# Replacements in a minibinder against elongation factor 1-beta

The target is elongation factor 1-beta from Euryarchaeota.

Target sequence: MGRVAATIKIMPKDPDVDMDKLKDEIKKMIPKGVELKNFDVKPIAFGLMALYALFVMEDKEGGTEDIERAISRLEDVESVMVESVGLI

Starting minibinder: PSLEEIEKIFEEKMREIAKDIPDVDDEMIKMFAKDLLALFVESGGSADDVDDIFKKQKHNIIIGFKWERKLRKRAKQ

Predicted structure:
């Protein structure tokens, strides 16, 4: 049975967003069948920072949609983008 | 066009965005144009890609101006 690794880029709303608090909020909302592997905070450009989250889940159509939607509703989140998806 | 000419094009595009954003100064515009130029070079961009990279980064540029304004406002307090 195949599994999928997805990297999700999460843009905070402003520079004062506490990235550790944001990580903790995301940990609380992980859907059934989805495993959080790690977080990484990286600079992008234009003075911006993003939170990257690596998830592993079953190879299902639309498998990232639930976690994307959940993260997008957090008040400190500006946007969510699936950066990569790959079979493992 | 040379990289210097492309940088000036990016400055002009930054000024166009910034006219709708309060308190953006010339130093912010030049700094962000240099950041976009660096991304352009990293992507291996050709002159034909100048508008394309700007369109791809436009949302991030707008957010960056808003962040920089907030950081500078905080530093003045």
């Amino acid at each position: 049975m195949g599994r999928v690794a997805a990297t999700i880029k999460i843009m905070p709303k402003d520079p004062d967003v506490d990235m550790d608090k944001l990580k903790d909020e995301i940990k609380k909302m992980i859907p059934k069948g989805v495993e959080l592997k790690n977080f990484d905070v990286k600079p992008i450009a234009f003075g911006l920072m993003a939170l990257y989250a690596l998830f592993v889940m079953e190879d299902k159509e639309g498998g990232t949609e639930d976690i994307e939607r959940a993260i997008s509703r957090l008040e400190d989140v500006e946007s969510v983008m699936v950066e990569s998806v790959g079979l493992i | 066009p040379s990289l210097e000419e492309i940088e000036k094009i990016f400055e002009e595009k930054m000024r166009e965005i910034a006219k709708d954003i309060p308190d953006v100064d010339d130093e912010m515009i030049k700094m962000f144009a240099k950041d976009l130029l660096a991304l352009f070079v990293e992507s291996g961009g050709s002159a034909d890609d100048v508008d394309d990279i700007f369109k791809k980064q436009k949302h991030n540029i707008i957010i960056g101006f808003k962040w920089e304004r907030k950081l500078r406002k905080r530093a003045k307090q």

Every structure and every verdict on binding here is predicted by computer, not measured.

Trial 1. With Asp35→Glu/Lys58→Ala/Asn60→Asp/Ile63→Leu, predicted affinity rises, and this design becomes the current lead. In binder helix 3, Asp60 keeps asparagine's packing against target Phe46 and Leu48, and its negative charge adds a salt bridge to target Lys9. Nearby, Leu63 reaches target Met11 as well as the Leu48 and Glu78 that isoleucine touched, while binder Trp67 picks up target Met49. Glu35, in helix 2, still lies against Phe46 and hydrogen-bonds to its backbone. Position 58, in helix 3, has no lasting contact either way. The new charge pair and fuller packing are plausible causes, but neither is tested alone.

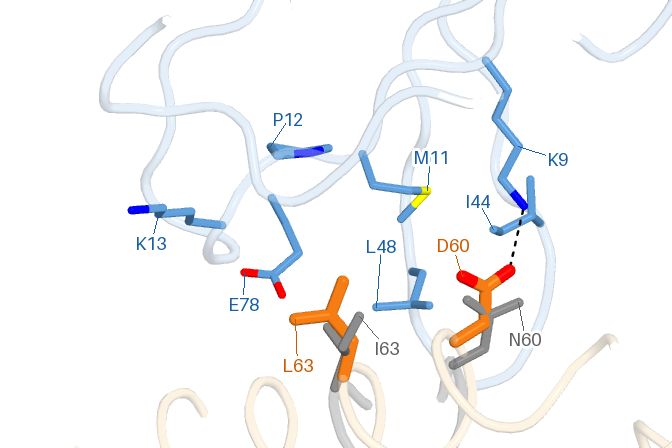
Asn60→Asp and Ile63→Leu near target Lys9, Met11, Leu48 and Glu78, with old side chains gray, new ones orange and target residues blue. Each close-up shows one of several predicted models, with close polar atoms joined by dashes; the discussion ignores those that don't recur across predictions.

Trial 2. Met14→Ile/Gln57→Phe leaves predicted affinity about level, and the current lead stays. Binder Met14, in helix 1, only grazes target Phe46, and isoleucine loses that touch. In helix 3, Phe57 rests against Phe46 as glutamine did. Aromatic rings often pack well together, but this pair of replacements shows no net benefit.

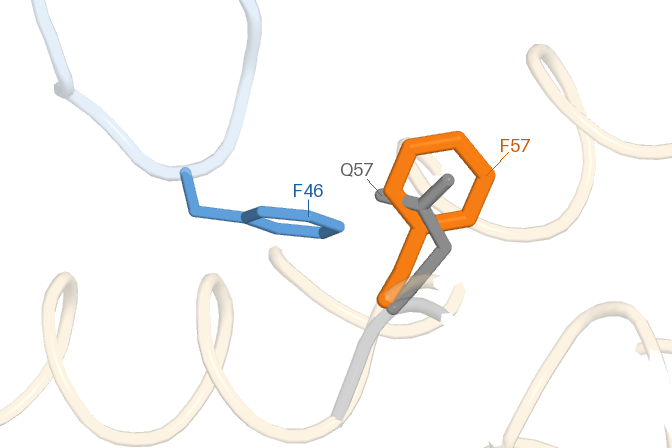
Gln57→Phe beside target Phe46.

Trial 3. Arg69→Ala makes the design more likely to bind, by the model, and is carried forward. Neither side chain at this helix 3 position holds a contact with the target, so the interface does not explain the gain. Alanine favors helices, and removing a positive charge may ease repulsion in this lysine- and arginine-rich stretch of the binder, though both ideas are conjecture.

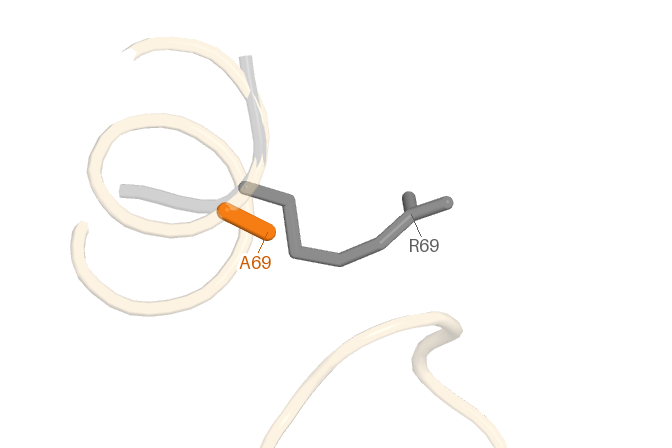
Arg69→Ala, with no target residue near enough to draw.

Trial 4. Phe40→Leu/Val50→Ile/Lys56→Glu/Leu63→Ile brings a large predicted loss and is dropped. Binder position 40, in helix 2, and positions 50 and 56, in helix 3, stay clear of the target. Ile63 retains target Leu48 but loses Met11 and Glu78, and binder Trp67 loses target Met49. Isoleucine branches closer to the backbone than leucine and may fit this patch less well, although the other replacements could also disturb the binder's fold.

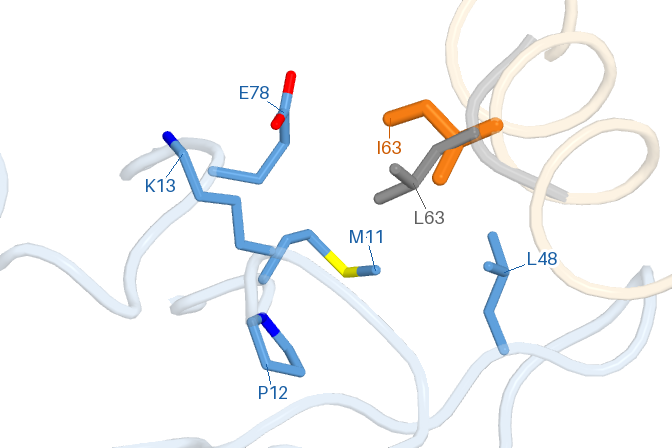
Leu63→Ile near target Met11, Leu48 and Glu78.

Trial 5. Met31→Arg/His59→Ser is superior by the score and becomes the current lead. Binder position 31, in helix 2, makes no regular contact before or after. His59, in helix 3, brushes target Glu78 and Ser79, whereas the smaller serine does not, and binder Gln57 also slips off target Phe46. The contacts offer no clear reason for the predicted gain, and the two replacements cannot be told apart.

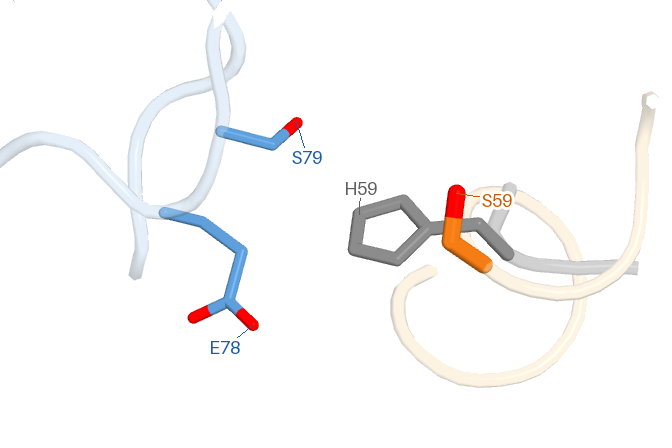
His59→Ser near target Glu78 and Ser79.

Trial 6. After Asp60→Ser/Leu63→Phe/Gly64→Leu/Lys70→Met, all in binder helix 3, predicted affinity falls sharply, and the variant is discarded. The model cannot place it on the target with confidence, so only the old contacts can guide an explanation. Ser60 and Met70 lack the charges that paired with target Lys9 and Asp14. Phe63 adds bulk where leucine fitted against target Met11 and Leu48, and Leu64 adds a side chain where glycine skimmed Phe46 and Leu48. Lost salt bridges, crowding or both could be responsible.

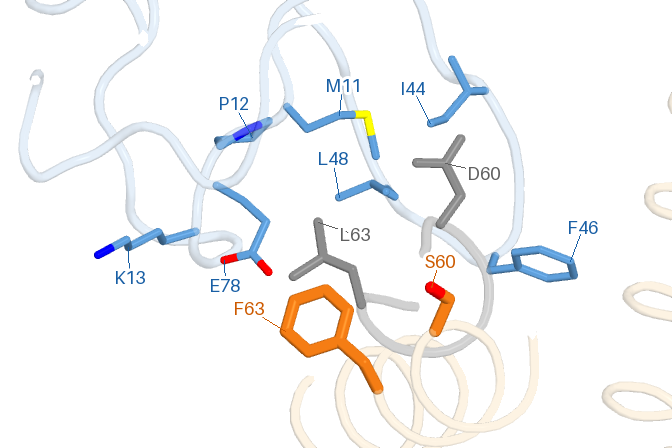
Leu63→Phe and Asp60→Ser near target Met11, Phe46, Leu48 and Glu78.

Trial 7. Ile53→Val is about even by the score and is not adopted. This helix 3 position forms no stable contact with either residue, and trimming one carbon appears to be tolerated. Binder Gln57 regains its packing on target Phe46 without evident benefit, which suggests that this contact matters little.

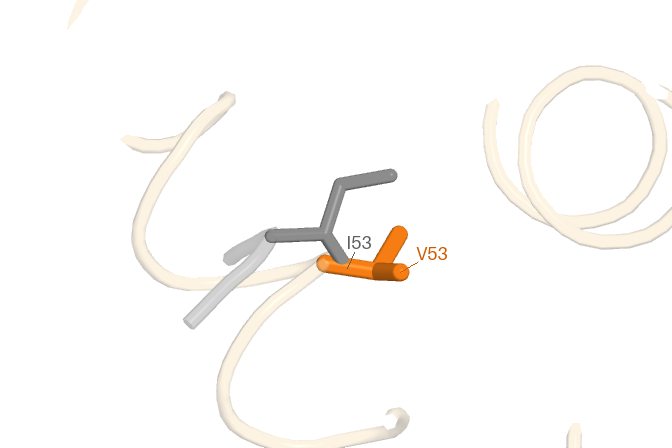
Ile53→Val, with no target residue in close range.

Trial 8. Glu35→Asp/Ile53→Val/Asp60→Asn/Leu71→Lys is less likely to bind, by the model, so the current lead stands. Binder Asp35 preserves the contacts with target Phe46, and Val53, neutral on its own, remains off the interface. Asn60 still packs against target Phe46 and Leu48 but, being uncharged, gives up the salt bridge to Lys9. Late in helix 3, Lys71 keeps leucine's contact with target Pro15 and adds a hydrogen bond to the Gly47 backbone. Binder Gln57 and Arg74 also gain packing, on target Phe46 and Asp16 respectively. The missing salt bridge is the likeliest cause, and the added contacts do not rescue the design.

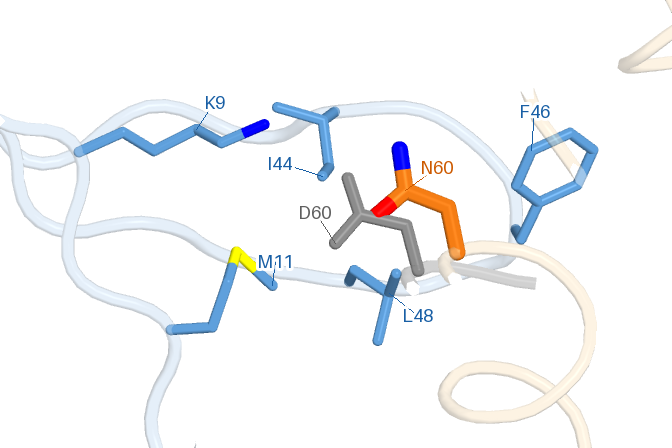
Asp60→Asn near target Lys9, Phe46 and Leu48.

Trial 9. Predicted affinity holds steady with Ile9→Val, and the current lead is unchanged. Binder position 9 lies in helix 1 and engages the target with neither side chain. A similar, slightly smaller hydrophobic residue seems to serve equally well.

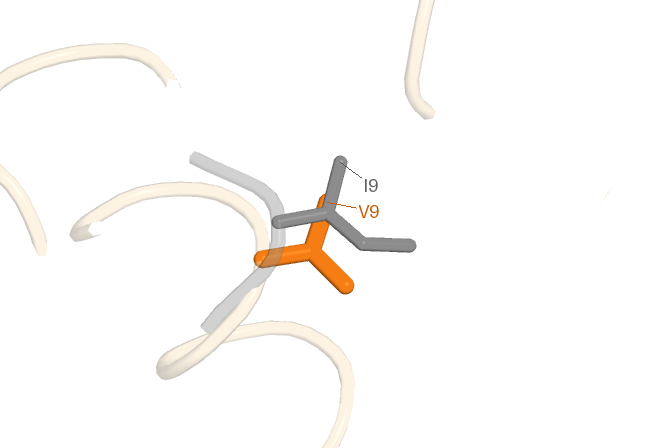
Ile9→Val, with no target residue close enough to show.

Trial 10. Phe32→Ile/Leu36→Arg/Ile61→Val/Leu63→Ile is far inferior by the score and is set aside. No reliable bound arrangement emerges. In the current lead, Phe32 and Leu36 of helix 2 and Ile61 of helix 3 all press against target Phe46. The replacements shrink two of these side chains and put a charge on the third, probably spoiling the hydrophobic cradle around the ring. Ile63 also replaces the leucine that meets target Met11, Leu48 and Glu78, so no single replacement can take the blame.

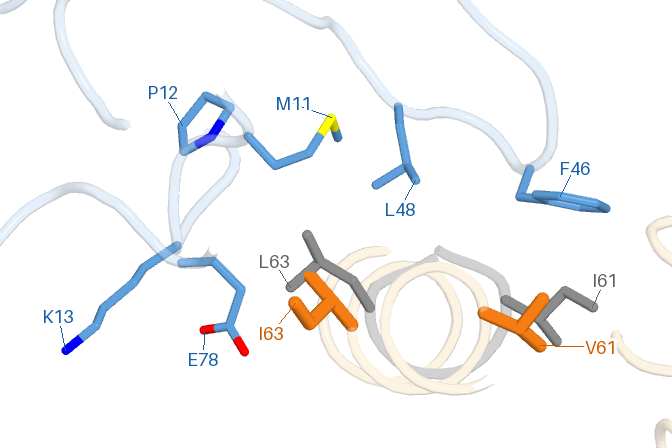
Leu63→Ile and Ile61→Val near target Met11, Phe46 and Leu48, with the variant laid onto the earlier design's pose.

Trial 11. Lys13→Leu yields neither a predicted gain nor a loss and is not kept. This binder position, in helix 1, has no persistent contact as lysine or leucine. Exchanging a charge for a hydrophobic group here gives the target nothing new to pack against.

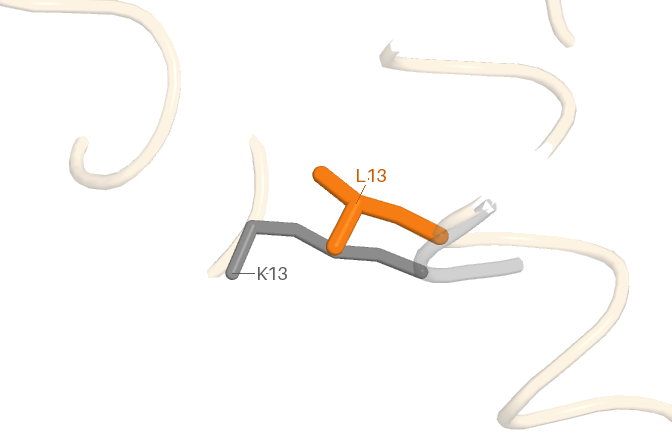
Lys13→Leu, with no target residue nearby to draw.

Trial 12. With Asp60→Glu/Arg74→Lys, the design is about as likely to bind as before, by the model, and the current lead remains. Both helix 3 replacements conserve charge. The longer Glu60 keeps the salt bridge to target Lys9 and the packing on Leu48, though it loses Phe46. Lys74 pairs with target Asp16 just as arginine did. At these positions, charge seems to matter more than exact shape.

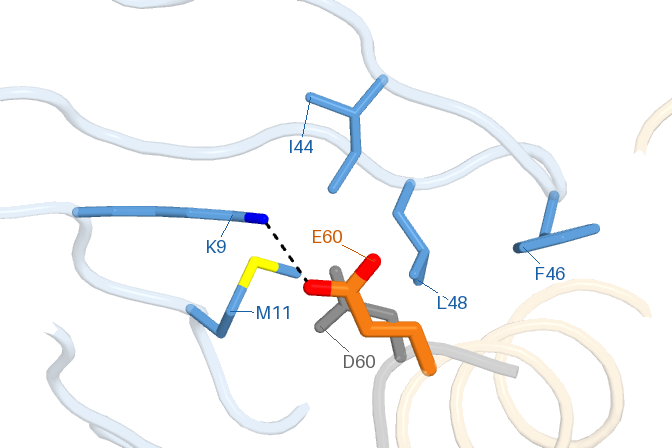
Asp60→Glu near target Lys9, Phe46 and Leu48.

Trial 13. Met14→Phe/Leu39→Ile produces a predicted loss and is rejected. In binder helix 2, Ile39 packs against target Phe46 as leucine did. In helix 1, Phe14 loses methionine's faint touch on the same ring. These small contact changes do not reveal which replacement is costly.

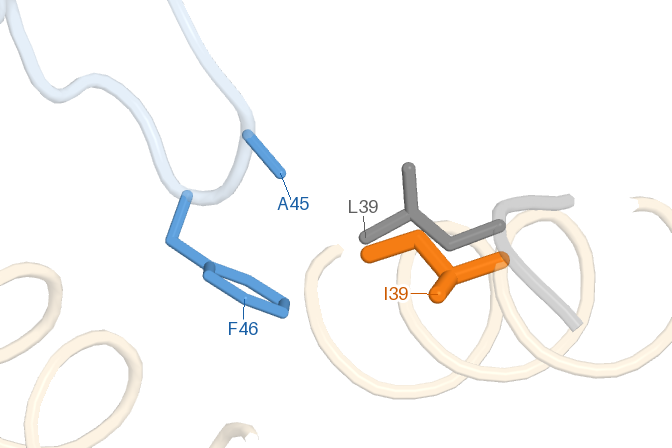
Leu39→Ile beside target Ala45 and Phe46.

Trial 14. Predicted affinity falls steeply with Leu63→Ala/Trp67→Glu, and neither replacement is retained. The model finds no trustworthy placement for the binder. In the current lead, Trp67 of helix 3 spreads across target Pro12, Lys13, Asp14, Pro15, Leu48 and Met49 and hydrogen-bonds to the Lys13 backbone. Glutamate cannot supply that broad surface and would bring a negative charge near Asp14. Alanine is probably too short to replace Leu63 against target Met11 and Leu48. Together, the replacements likely remove a main anchor.

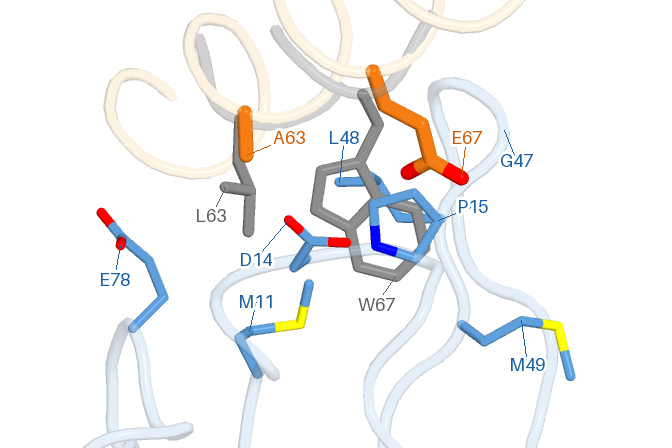
Trp67→Glu and Leu63→Ala near target Met11, Asp14, Pro15, Leu48 and Met49.

Trial 15. Met14→Phe alone is inferior by the score and is dropped, so it could account for the loss in trial 13. The slight contact with target Phe46 disappears again, but it also did so with isoleucine in trial 2, at no net cost. The contacts therefore leave the result unexplained. A bulky, rigid ring may fit poorly between the binder's own helices.

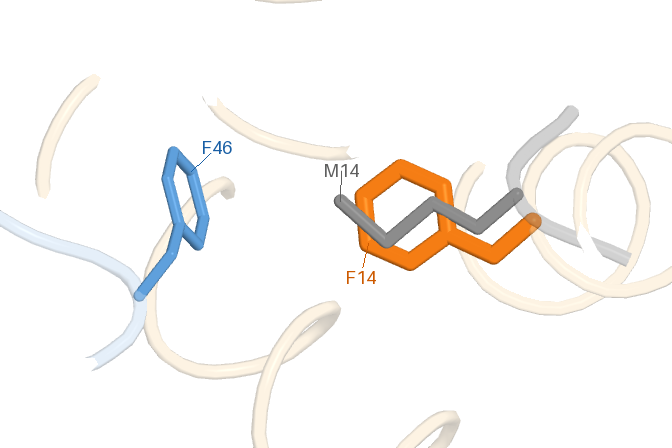
Met14→Phe near target Phe46.

Trial 16. Glu35→Asp/Trp67→Tyr/Leu71→Ile/Arg74→Thr is much less likely to bind, by the model, and the current lead stays. Binder Asp35 and Ile71 maintain their contacts with target Phe46 and Pro15 respectively, and binder Gln57 returns to Phe46. Tyr67 still covers target Asp14, Pro15 and Leu48, but loses Pro12, Lys13, Met49 and the backbone hydrogen bond. Short, neutral Thr74 gives up the salt bridge to target Asp16. The smaller ring and the missing charge probably both contribute.

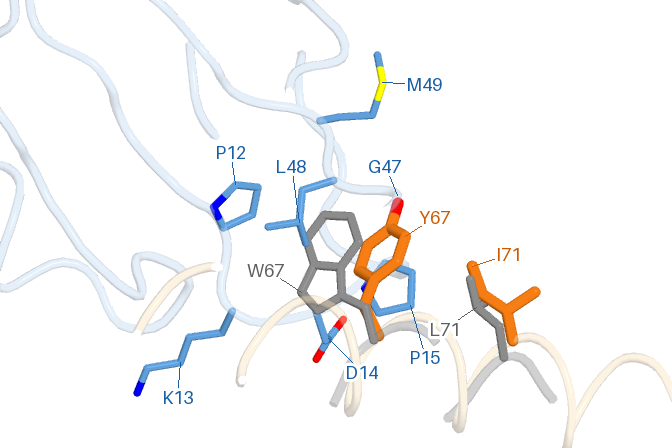
Trp67→Tyr and Leu71→Ile near target Pro12, Lys13, Asp14, Pro15, Leu48 and Met49.

Trial 17. Leu39→Ile/Lys73→Ala leaves predicted affinity essentially unchanged and is not carried forward. Binder Ile39 again lies against target Phe46, while position 73, in helix 3, stays off the target with either residue. Position 39 appears to accept both hydrophobic shapes, which supports Phe14 as the problem in trial 13.

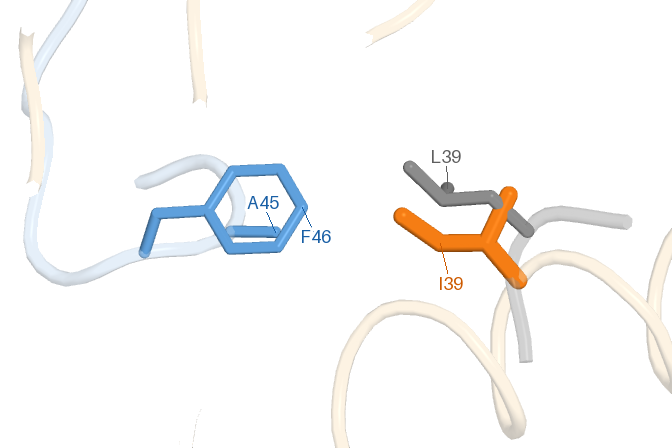
Leu39→Ile next to target Ala45 and Phe46.

Trial 18. A large predicted loss follows Glu35→Lys/Gly64→Glu/Leu71→Tyr/Arg74→Thr, and the variant is discarded. Its position on the target is too uncertain for new contacts to be read. Binder Glu64 would push a charged side chain toward target Phe46 and Leu48, where glycine takes almost no room. Lys35 reverses the charge of a residue bonded to the Phe46 backbone, Tyr71 adds bulk at target Pro15, and Thr74 cannot form the salt bridge to Asp16. Any of these may contribute.

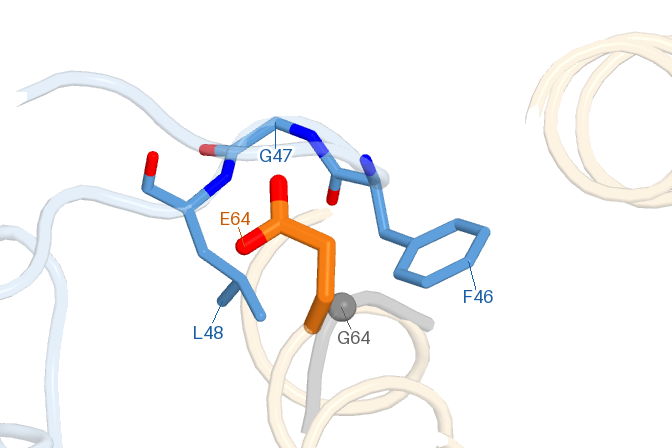
Gly64→Glu near target Phe46, Gly47 and Leu48, with the variant superimposed on the earlier design's pose.

The best design overall comes from trial 5 and carries Met31→Arg/Asp35→Glu/Lys58→Ala/His59→Ser/Asn60→Asp/Ile63→Leu/Arg69→Ala. It is far superior to the start by the score, and its interface is predicted with confidence.

Final minibinder: PSLEEIEKIFEEKMREIAKDIPDVDDEMIKRFAKELLALFVESGGSADDVDDIFKKQASDIILGFKWEAKLRKRAKQ

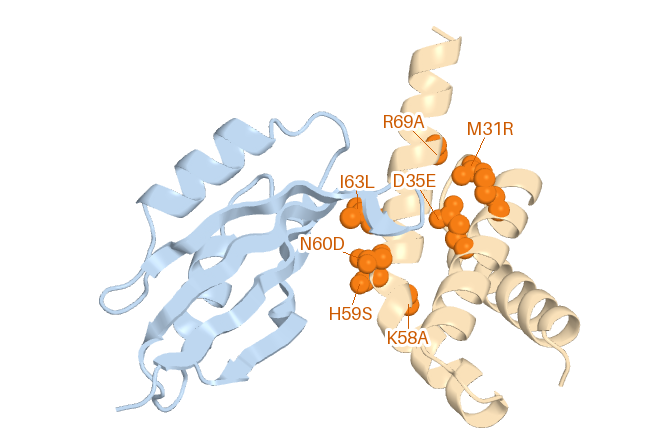
The whole final complex, with the target pale blue, the binder pale orange and side chains that differ from the start as orange spheres.

Against this target, the predictions favor a hydrophobic cradle for the loop residue Phe46, built from binder Phe32, Leu36, Ile61 and leucine or isoleucine at 39, with Glu35 hydrogen-bonding to the loop's backbone. They favor leucine at binder position 63 against target Met11 and Leu48, tryptophan at 67 spanning the Pro12 to Pro15 stretch along with Leu48 and Met49, and Leu71 against Pro15. Around this packing, they favor complementary charges: aspartate or glutamate at binder position 60 for target Lys9, lysine at 70 for Asp14, and arginine or lysine at 74 for Asp16.

The predictions disfavor phenylalanine at binder position 14. Designs also fare worse when they shrink Trp67, replace Leu63, put a large side chain at Gly64, trim or add charge to the Phe46 cradle, or neutralize the salt bridges, although these replacements are tested only in combinations. Away from the interface, most replacements tried alone change little, but Arg69→Ala shows that a predicted gain can arise there too.